Engineer: The target is the bacterial potassium binding protein Kbp, with this sequence: MALADKYGDVLGLAQQLGVKNGNWKEEGGKIHMWGTTDYQLQANQLWDKIKEHPGWENEVVADIKADKKDIFGTYTVASGDTLSKLAKRFYGDAMKYPAIFEANRDVLKDPDKIQVGQTLNIPNP

The starting minibinder is: SILREMRVLLDEIAASRDPTTRMRKLDSVGYRLLLFMAQLRRRGENASTPSIRAFHAAIARIKFEGPASDADARELQRIFDLLVRDFPEDYFSQ

The two are predicted to dock like this:
């Protein structure tokens, strides 16, 4: 079975994320992938998708870069979200939510005032 | 005062039946604790008293285990009462 079929979910996600200067090829029993995402969050999403596949260490050679920016990524608030939940999701620590709040003081007066559909900047950890 | 604002938020958490609302307001309570601790530090006062540490730890536990239960809301109010006893002037000030 071709590796491009097995890792088709990764390739599809890269397309959805708008990866720049990206491509892939199968060579030497491995799938080689490369490209540049706008934010580190997107690069991490691609790596997480790769790592969902058992045996990826022996099958994938990836060179995924992110442009250098102060912002880790952007996120649109969904139902049930809190800044603490976002901090847990993006930083692994719910108590780091003040960083998200401070990065969005132009649109947030208080941490509890997030609204569904609102786009927030997620600063680099 | 920051402490009176925290009291209002804790009362709202206790009155709410919506888990998401409780957790959002807990973010606002936690942020105010950080502001209060910064005030204490600027005045050269201890920002790590047993009551402050207990309140911070309760917030952290609830965020890790969440969502906040009715028992959690009562526990936060109880610990906050101890914090106010340590800082009565800050609580009763304008």
């Amino acid at each position: 079975m071709a590796l491009a079929d097995k890792y088709g979910d990764v390739l599809g996600l890269a397309q959805q994320l708008g990866v720049k200067n990206g491509n892939w090829k199968e060579e030497g029993g491995k799938i080689h992938m490369w490209g540049t995402t706008d934010y580190q969050l997107q690069a991490n999403q691609l790596w997480d998708k790769i790592k969902e596949h058992p045996g990826w260490e022996n099958e994938v050679v990836a060179d995924i870069k992110a442009d250098k920016k102060d912002i880790f990524g952007t996120y649109t608030v969904a139902s049930g979200d809190t800044l603490s939940k976002l901090a847990k999701r993006f930083y692994g620590d719910a108590m780091k939510y003040p960083a998200i709040f401070e990065a969005n003081r132009d649109v947030l007066k208080d941490p509890d005032k997030i609204q569904v559909g609102q786009t927030l900047n997620i600063p680099n950890p | 005062s920051i402490l009176r604002e925290m009291r209002v938020l804790l009362d709202e958490i206790a009155a709410s039946r919506d888990p998401t609302t409780r957790m959002r307001k807990l973010d606002s309570v936690g942020y105010r604790l950080l502001l209060f601790m910064a005030q204490l530090r600027r005045r050269g006062e201890n920002a790590s008293t047993p009551s402050i540490r207990a309140f911070h730890a309760a917030i952290a536990r609830i965020k890790f285990e969440g969502p906040a239960s009715d028992a959690d809301a009562r526990e936060l109010q109880r610990i906050f009462d101890l914090l106010v006893r340590d800082f009565p002037e800050d609580y009763f000030s304008q």

Analyst: All structures and binding effects here are computed estimates that would need confirming by experiment.

Engineer: Is the binder variant p.Arg24Ala predicted to improve on the starting design?

Analyst: Yes, it is a predicted improvement, and it becomes the working design. In the binder's second helix, Arg24 hydrogen-bonds to the backbone of target Asp81 and rests against target Thr82, Asp112 and Ile114. Alanine keeps only the Asp112 contact, so the contacts don't explain the gain. Alanine's preference for helices may help in this version of the binder.

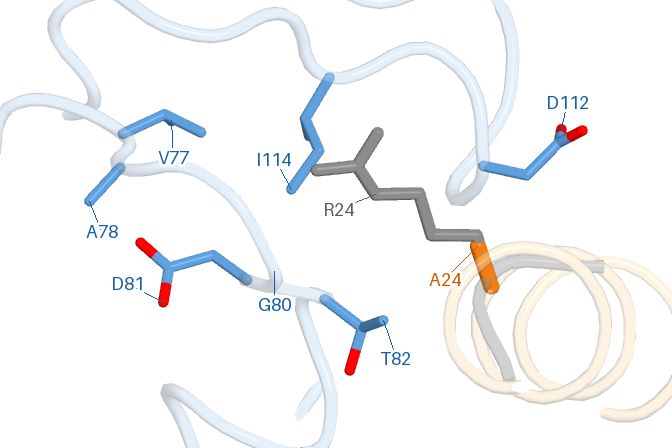
The p.Arg24Ala site near target Asp81, Thr82, Asp112 and Ile114, with the old side chain gray, the new one orange and target residues blue. Throughout, dashed lines are the polar contacts of just the one model drawn; some don't hold up in repeat predictions, and the text doesn't count them.

Engineer: Sort p.Ser28Ala into one of three bins: stronger binder, weaker binder or no change.

Analyst: Weaker binder, by a large predicted margin. Binder Ser28, one turn along the same helix, hydrogen-bonds to target Asp110 and to both the side chain and backbone of Asp112. With alanine, the binder has no reliable placement on Kbp. The substitution removes just a hydroxyl, which suggests that this small hydrogen-bond donor matters to the target's acidic loop.

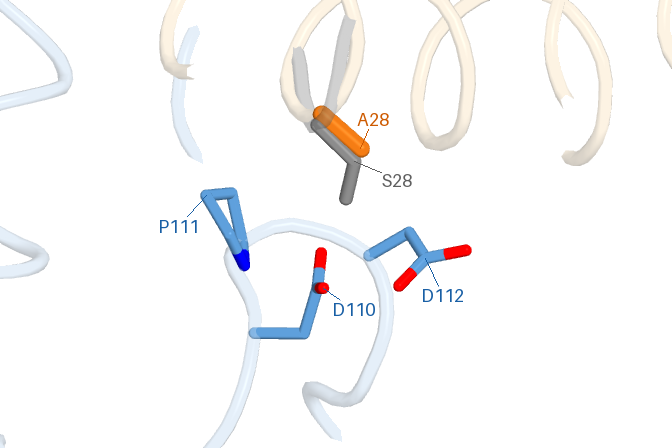
The p.Ser28Ala site beside target Asp110, Pro111 and Asp112.

Engineer: Is p.Asp27Leu/p.Ala60Phe a poorer binder than the working design?

Analyst: Yes, it is predicted to be far poorer, with no dependable bound arrangement. Binder Asp27, in the second helix, hydrogen-bonds to the backbones of target Leu83 and Ser84 and to the Ser84 side chain. Binder Ala60, in the third, lies against target Met95. Leucine cannot supply those bonds, and phenylalanine may crowd the methionine, but their effects can't be separated here.

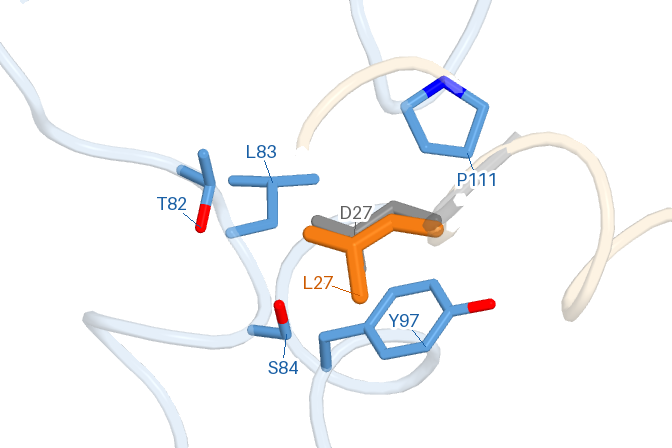
The p.Asp27Leu site, overlaid on the earlier pose, with target Leu83, Ser84 and Tyr97.

Engineer: Is p.Ala24Gln expected to be an improvement?

Analyst: No, it is a predicted step backward, so alanine stays. Binder Ala24 touches only target Asp112, while glutamine adds contact with target Thr82 and a hydrogen bond to the Asp81 backbone. Those additions may not repay the cost of holding a flexible polar side chain in place.

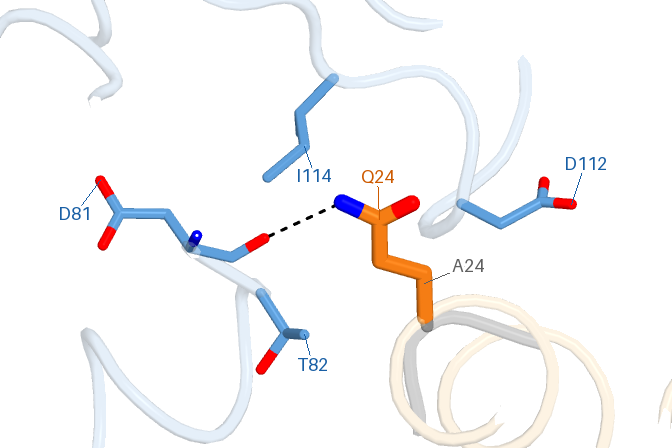
The p.Ala24Gln site with target Asp81, Thr82 and Asp112.

Engineer: Where does p.Asp27Gln fall: stronger, weaker or unchanged?

Analyst: Much weaker in the prediction, and the complex is uncertain. Binder Asp27 meets the backbone of target Leu83 and Ser84 at the start of a helix, where exposed amide groups generally welcome a negative charge. Glutamine can hydrogen-bond, but it is neutral and longer, which probably spoils that match.

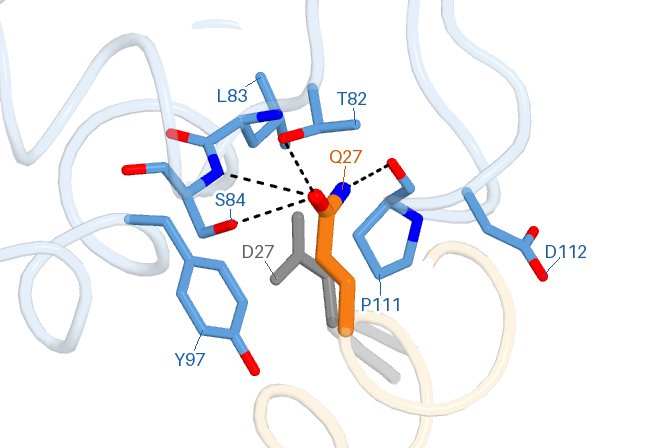
The p.Asp27Gln site with target Leu83, Ser84 and Tyr97.

Engineer: Does p.Arg32Val make a poorer binder?

Analyst: Yes, a far poorer one is predicted. Arg32, on the binder's second helix, forms a salt bridge with target Asp110, and the valine variant finds no convincing position on Kbp. Valine lacks both the charge and the reach for that pairing, and its branching near the backbone may also suit the helix less well.

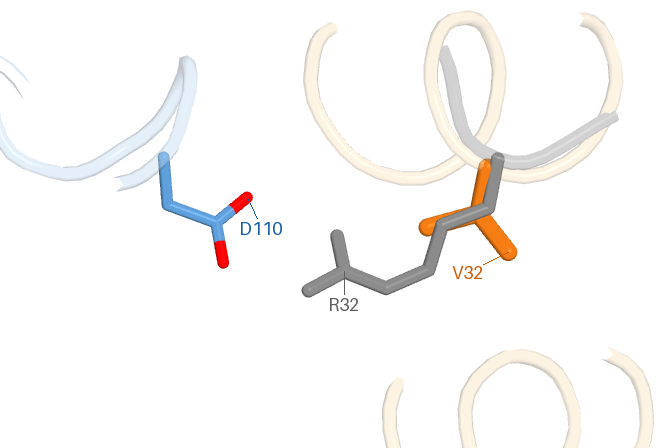
The p.Arg32Val site, overlaid on the earlier pose, with target Asp110.

Engineer: Is p.His56Tyr predicted to improve on the working design?

Analyst: No, it is a large step backward. His56, in the binder's third helix, leans on target Met95. With tyrosine, the modelled complex is too uncertain to assign contacts. The larger ring may fit poorly, or histidine's ring nitrogens may serve the binder in some other way.

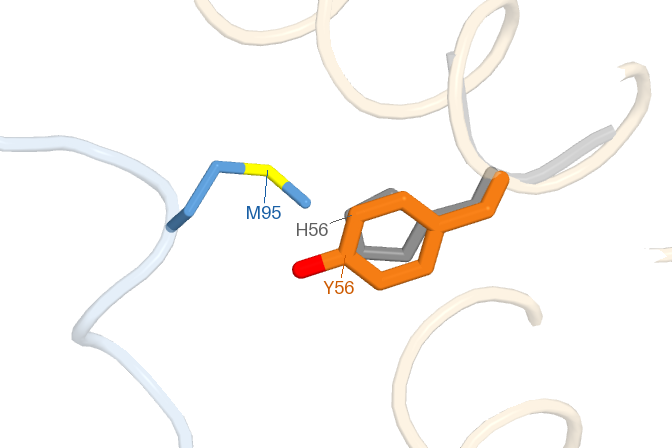
The p.His56Tyr site, overlaid on the earlier pose, with target Met95.

Engineer: Which bin takes p.His56Phe: stronger, weaker or no change?

Analyst: Far weaker, as computed, again without a trustworthy placement. Phenylalanine is ordinarily a good partner for methionine, yet it cannot replace binder His56 beside target Met95. Tyrosine's hydroxyl is therefore unlikely to be the whole problem, and the size or polarity of the ring is a more plausible cause.

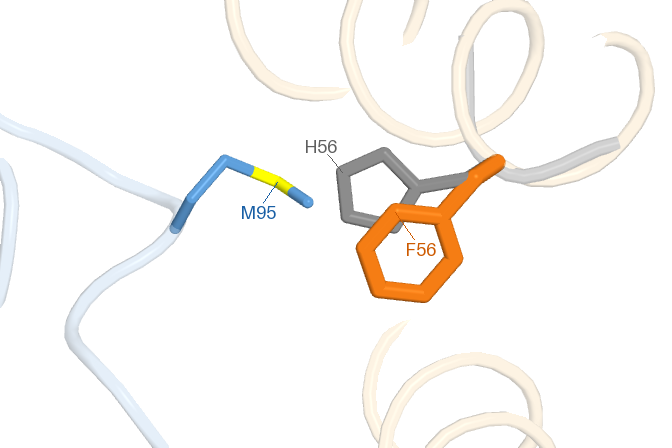
The p.His56Phe site, overlaid on the earlier pose, with target Met95.

Engineer: Is p.Asp27Ser a poorer binder than the working design?

Analyst: Yes, predicted binding is much poorer, and no clear docking emerges. Serine is small and polar, but its single hydroxyl probably cannot reproduce the bonds that the two carboxylate oxygens of binder Asp27 offer target Leu83 and Ser84.

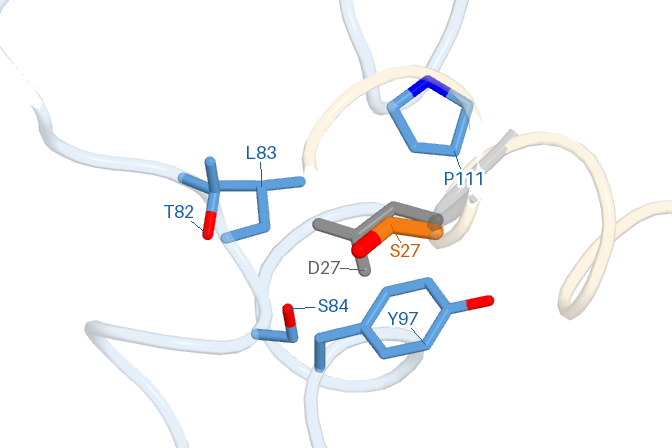
The p.Asp27Ser site, overlaid on the earlier pose, with target Leu83, Ser84 and Tyr97.

Engineer: Does the prediction make p.Asp27Glu an improvement?

Analyst: No, a large step backward, with the binder's position unresolved. Glutamate keeps the charge of binder Asp27 and adds just one methylene group. Charge alone thus seems insufficient: the carboxylate apparently has to sit at aspartate's distance from the helix to meet target Leu83 and Ser84.

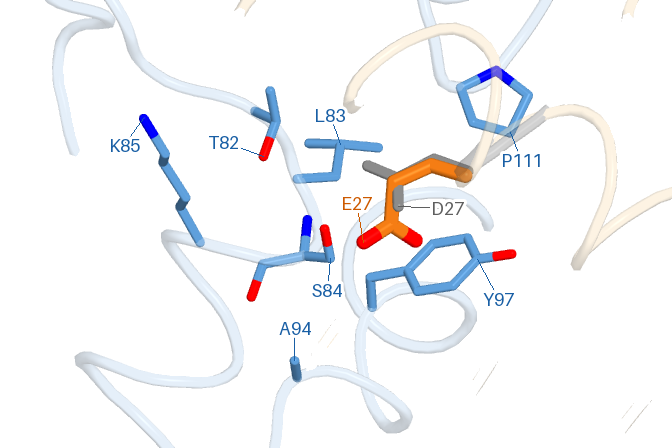
The p.Asp27Glu site, overlaid on the earlier pose, with target Leu83, Ser84, Lys85 and Tyr97.

Engineer: Sort p.Met23Gln: stronger binder, weaker binder or no change.

Analyst: A much weaker binder is predicted. Met23, in the binder's second helix, only grazes target Thr82, and glutamine does the same, so the contacts leave this unexplained. Methionine might support the binder's own fold in a way a polar amide cannot.

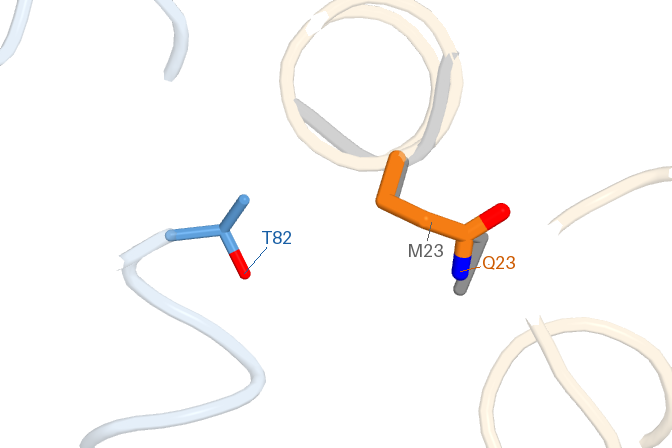
The p.Met23Gln site beside target Thr82.

Engineer: Is p.Asp27Gln/p.Tyr31Asp a poorer binder?

Analyst: Yes, far poorer by prediction, with no credible bound structure. Binder Tyr31, in the second helix, lies against target Pro98, Phe101, Glu102 and Pro111, hydrogen-bonds to Glu102, and bonds through its backbone to target Tyr97. Aspartate would remove the ring and bring negative charge near Glu102. However, p.Asp27Gln is already very damaging alone, so the effect at binder position 31 can't be read from this pair.

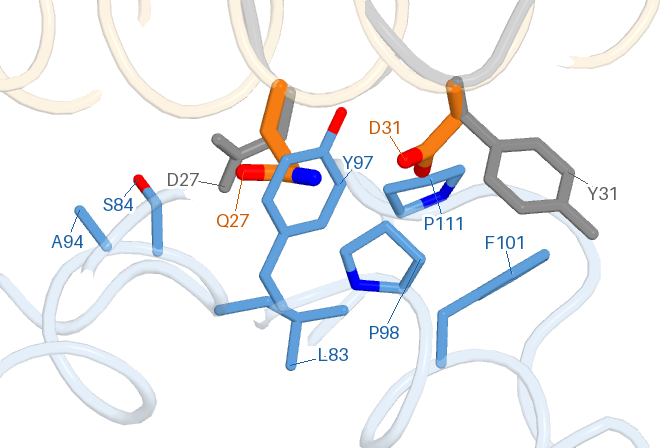
The p.Asp27Gln/p.Tyr31Asp sites, overlaid on the earlier pose, with target Leu83, Ser84, Tyr97, Pro98 and Phe101.

Engineer: Is p.Lys63Ile predicted to be an improvement?

Analyst: Yes, an improvement, and Ile63 joins Ala24 in the working design. Lys63, on the binder's third helix, sits against target Ser84 and Met95, while isoleucine touches just Ser84. No new contact accounts for the gain. An uncharged side chain may simply be easier to bury here than lysine, which has to give up favorable contact with water.

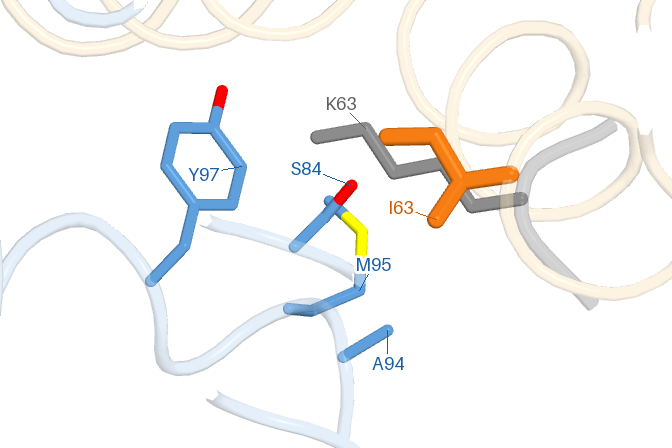
The p.Lys63Ile site with target Ser84, Ala94, Met95 and Tyr97.

Engineer: Is p.Met23Phe/p.Tyr31Lys stronger, weaker or unchanged?

Analyst: Far weaker in predicted binding, and its placement is unreliable. Lysine would take away the flat ring that binder Tyr31 sets against target Pro98, Phe101 and Pro111, even if it could pair with Glu102. Phenylalanine adds bulk where binder Met23 just brushes target Thr82. Either substitution, or both, could be responsible.

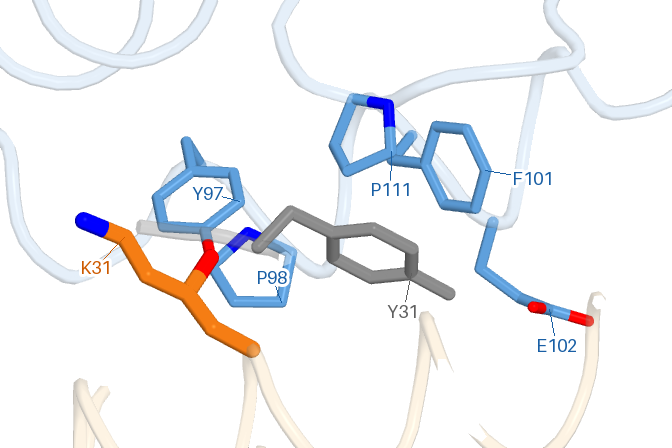
The p.Tyr31Lys site with target Pro98, Phe101, Glu102 and Pro111.

Engineer: Is p.Thr21Ile a poorer binder than the working design?

Analyst: No, it is predicted to be equivalent, and threonine stays. At this position early in the binder's second helix, neither residue keeps a lasting contact with Kbp, which fits the lack of an effect.

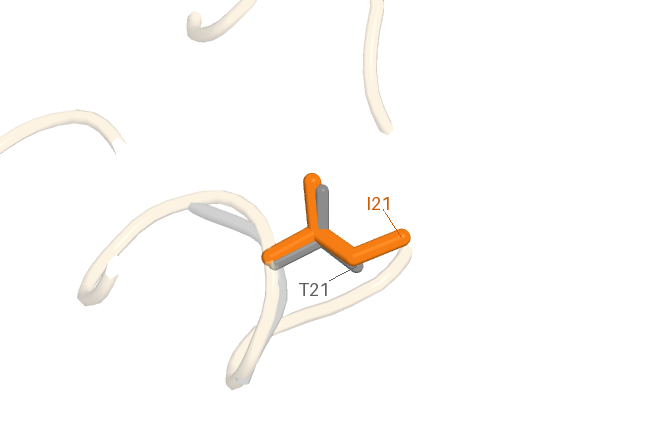
The p.Thr21Ile site, with no target residue near enough to draw.

Engineer: Is p.Tyr31Leu expected to improve matters?

Analyst: No, it is a large predicted step backward, leaving no well-defined complex. This time binder Tyr31 changes alone, and hydrophobic character appears insufficient. Leucine lacks both the broad ring that meets target Pro98, Phe101 and Pro111 and the hydroxyl that bonds to target Glu102. Which loss matters more remains open.

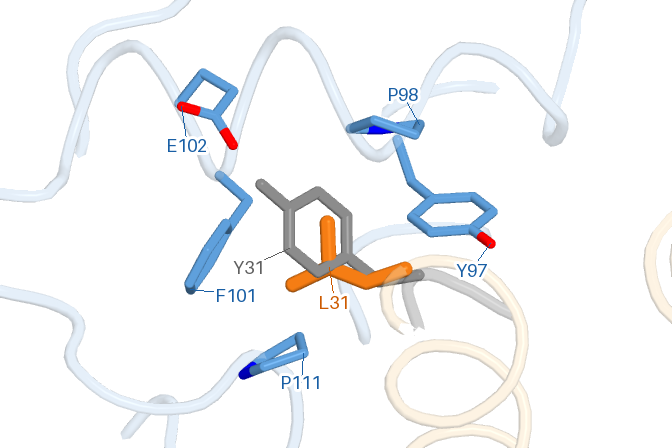
The p.Tyr31Leu site with target Pro98, Phe101, Glu102 and Pro111.

Engineer: Which bin fits p.Gly30Asp: stronger, weaker or no change?

Analyst: No real change is predicted, so glycine stays. Gly30, in the binder's second helix, scarcely reaches target Tyr97, whereas aspartate rests against it and forms a hydrogen bond. Binder Tyr31 also gains packing against Tyr97 but loses it against target Glu102. Meanwhile, packing is lost between binder Asp27 and target Tyr97, and between binder Leu34 and target Pro98. The gains and losses plausibly cancel.

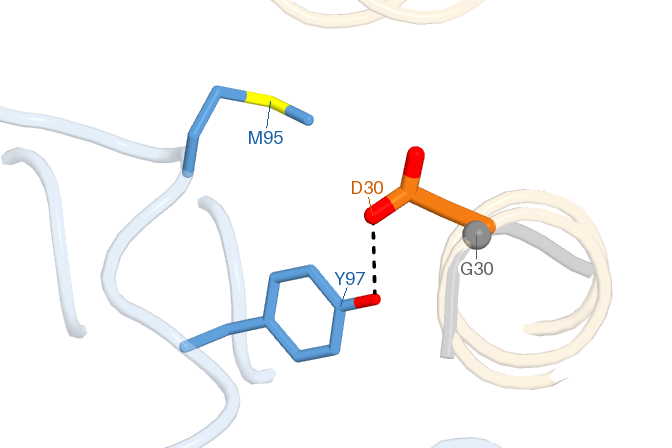
The p.Gly30Asp site with target Met95 and Tyr97.

Engineer: Is p.Ala24Arg/p.Phe64His a poorer binder?

Analyst: No, it is predicted to bind better, and both substitutions enter the working design. Binder Ala24 touches only target Asp112. The restored arginine also reaches target Thr82 and Ile114, and hydrogen-bonds to the backbones of Asp81 and Ile114. In the third helix, binder Phe64 skims target Lys88, while histidine has no persistent contact. Binder Tyr31 loses its packing against target Glu102.

Arginine's bonds look useful, but alanine is preferred when the binder has Lys63 and Phe64. The value of arginine may depend on the rest of the sequence, or histidine may supply the gain indirectly. Neither can take the credit alone.

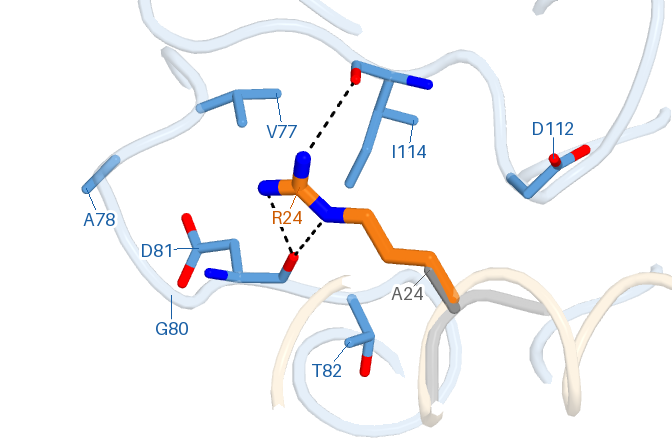
The p.Ala24Arg site with target Asp81, Thr82, Asp112 and Ile114.

Engineer: Is p.Ile63Leu predicted to improve on that working design?

Analyst: No, it is roughly equal, and isoleucine stays. Binder Ile63 now contacts target Ser84 and Met95, while leucine contacts Ser84 and Tyr97. Binder His56 regains target Met95, and binder His64 gains hydrogen bonds with target Lys88 and the Ala94 backbone. Against that, target Asp112 loses packing from binder Lys25 and a hydrogen bond from binder Ser28. Either branched hydrophobic residue seems acceptable.

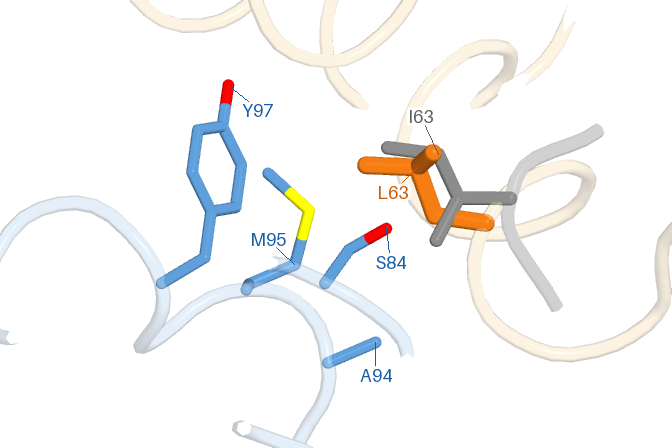
The p.Ile63Leu site with target Ser84, Ala94, Met95 and Tyr97.

Engineer: Which design comes out best overall?

Analyst: The one carrying p.Lys63Ile/p.Phe64His, with binder position 24 back at its original arginine. It is predicted to bind far better than the start, and its interface is modelled with confidence.

Its sequence is: SILREMRVLLDEIAASRDPTTRMRKLDSVGYRLLLFMAQLRRRGENASTPSIRAFHAAIARIIHEGPASDADARELQRIFDLLVRDFPEDYFSQ

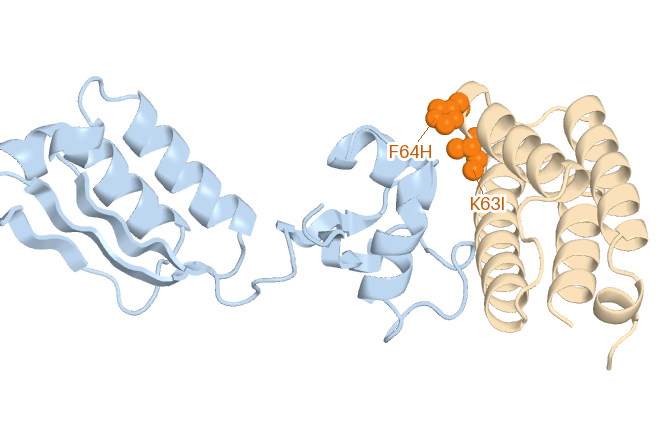
The whole final complex, with the target pale blue, the binder pale orange and the side chains changed by p.Lys63Ile/p.Phe64His as orange spheres.

Engineer: What does Kbp want from a binder?

Analyst: The predictions favor an interface carried by the binder's second helix. Position 27 needs the short carboxylate of aspartate to meet target Leu83 and Ser84, since glutamate, glutamine and serine all fare far worse. Binder Ser28 supplies a small hydroxyl to target Asp112, and binder Arg32 a long, positive side chain to target Asp110. Binder Tyr31 offers an aromatic face to target Pro98, Phe101 and Pro111, and a hydroxyl to Glu102.

On the binder's third helix, the predictions favor isoleucine or leucine at position 63, beside target Ser84. Arg24 and His64 are favored as a pair in a binder that has Ile63, although their separate contributions are unknown. Binder positions 21 and 30 tolerate the substitutions tried, without benefit.

They argue against stripping the polar groups from binder positions 28 and 32, putting leucine at 31, replacing His56 with a larger aromatic ring, or changing Met23 to glutamine, even though it hardly meets the target. They also give no automatic reward for extra contacts: a new hydrogen bond can leave predicted binding unchanged or weaker.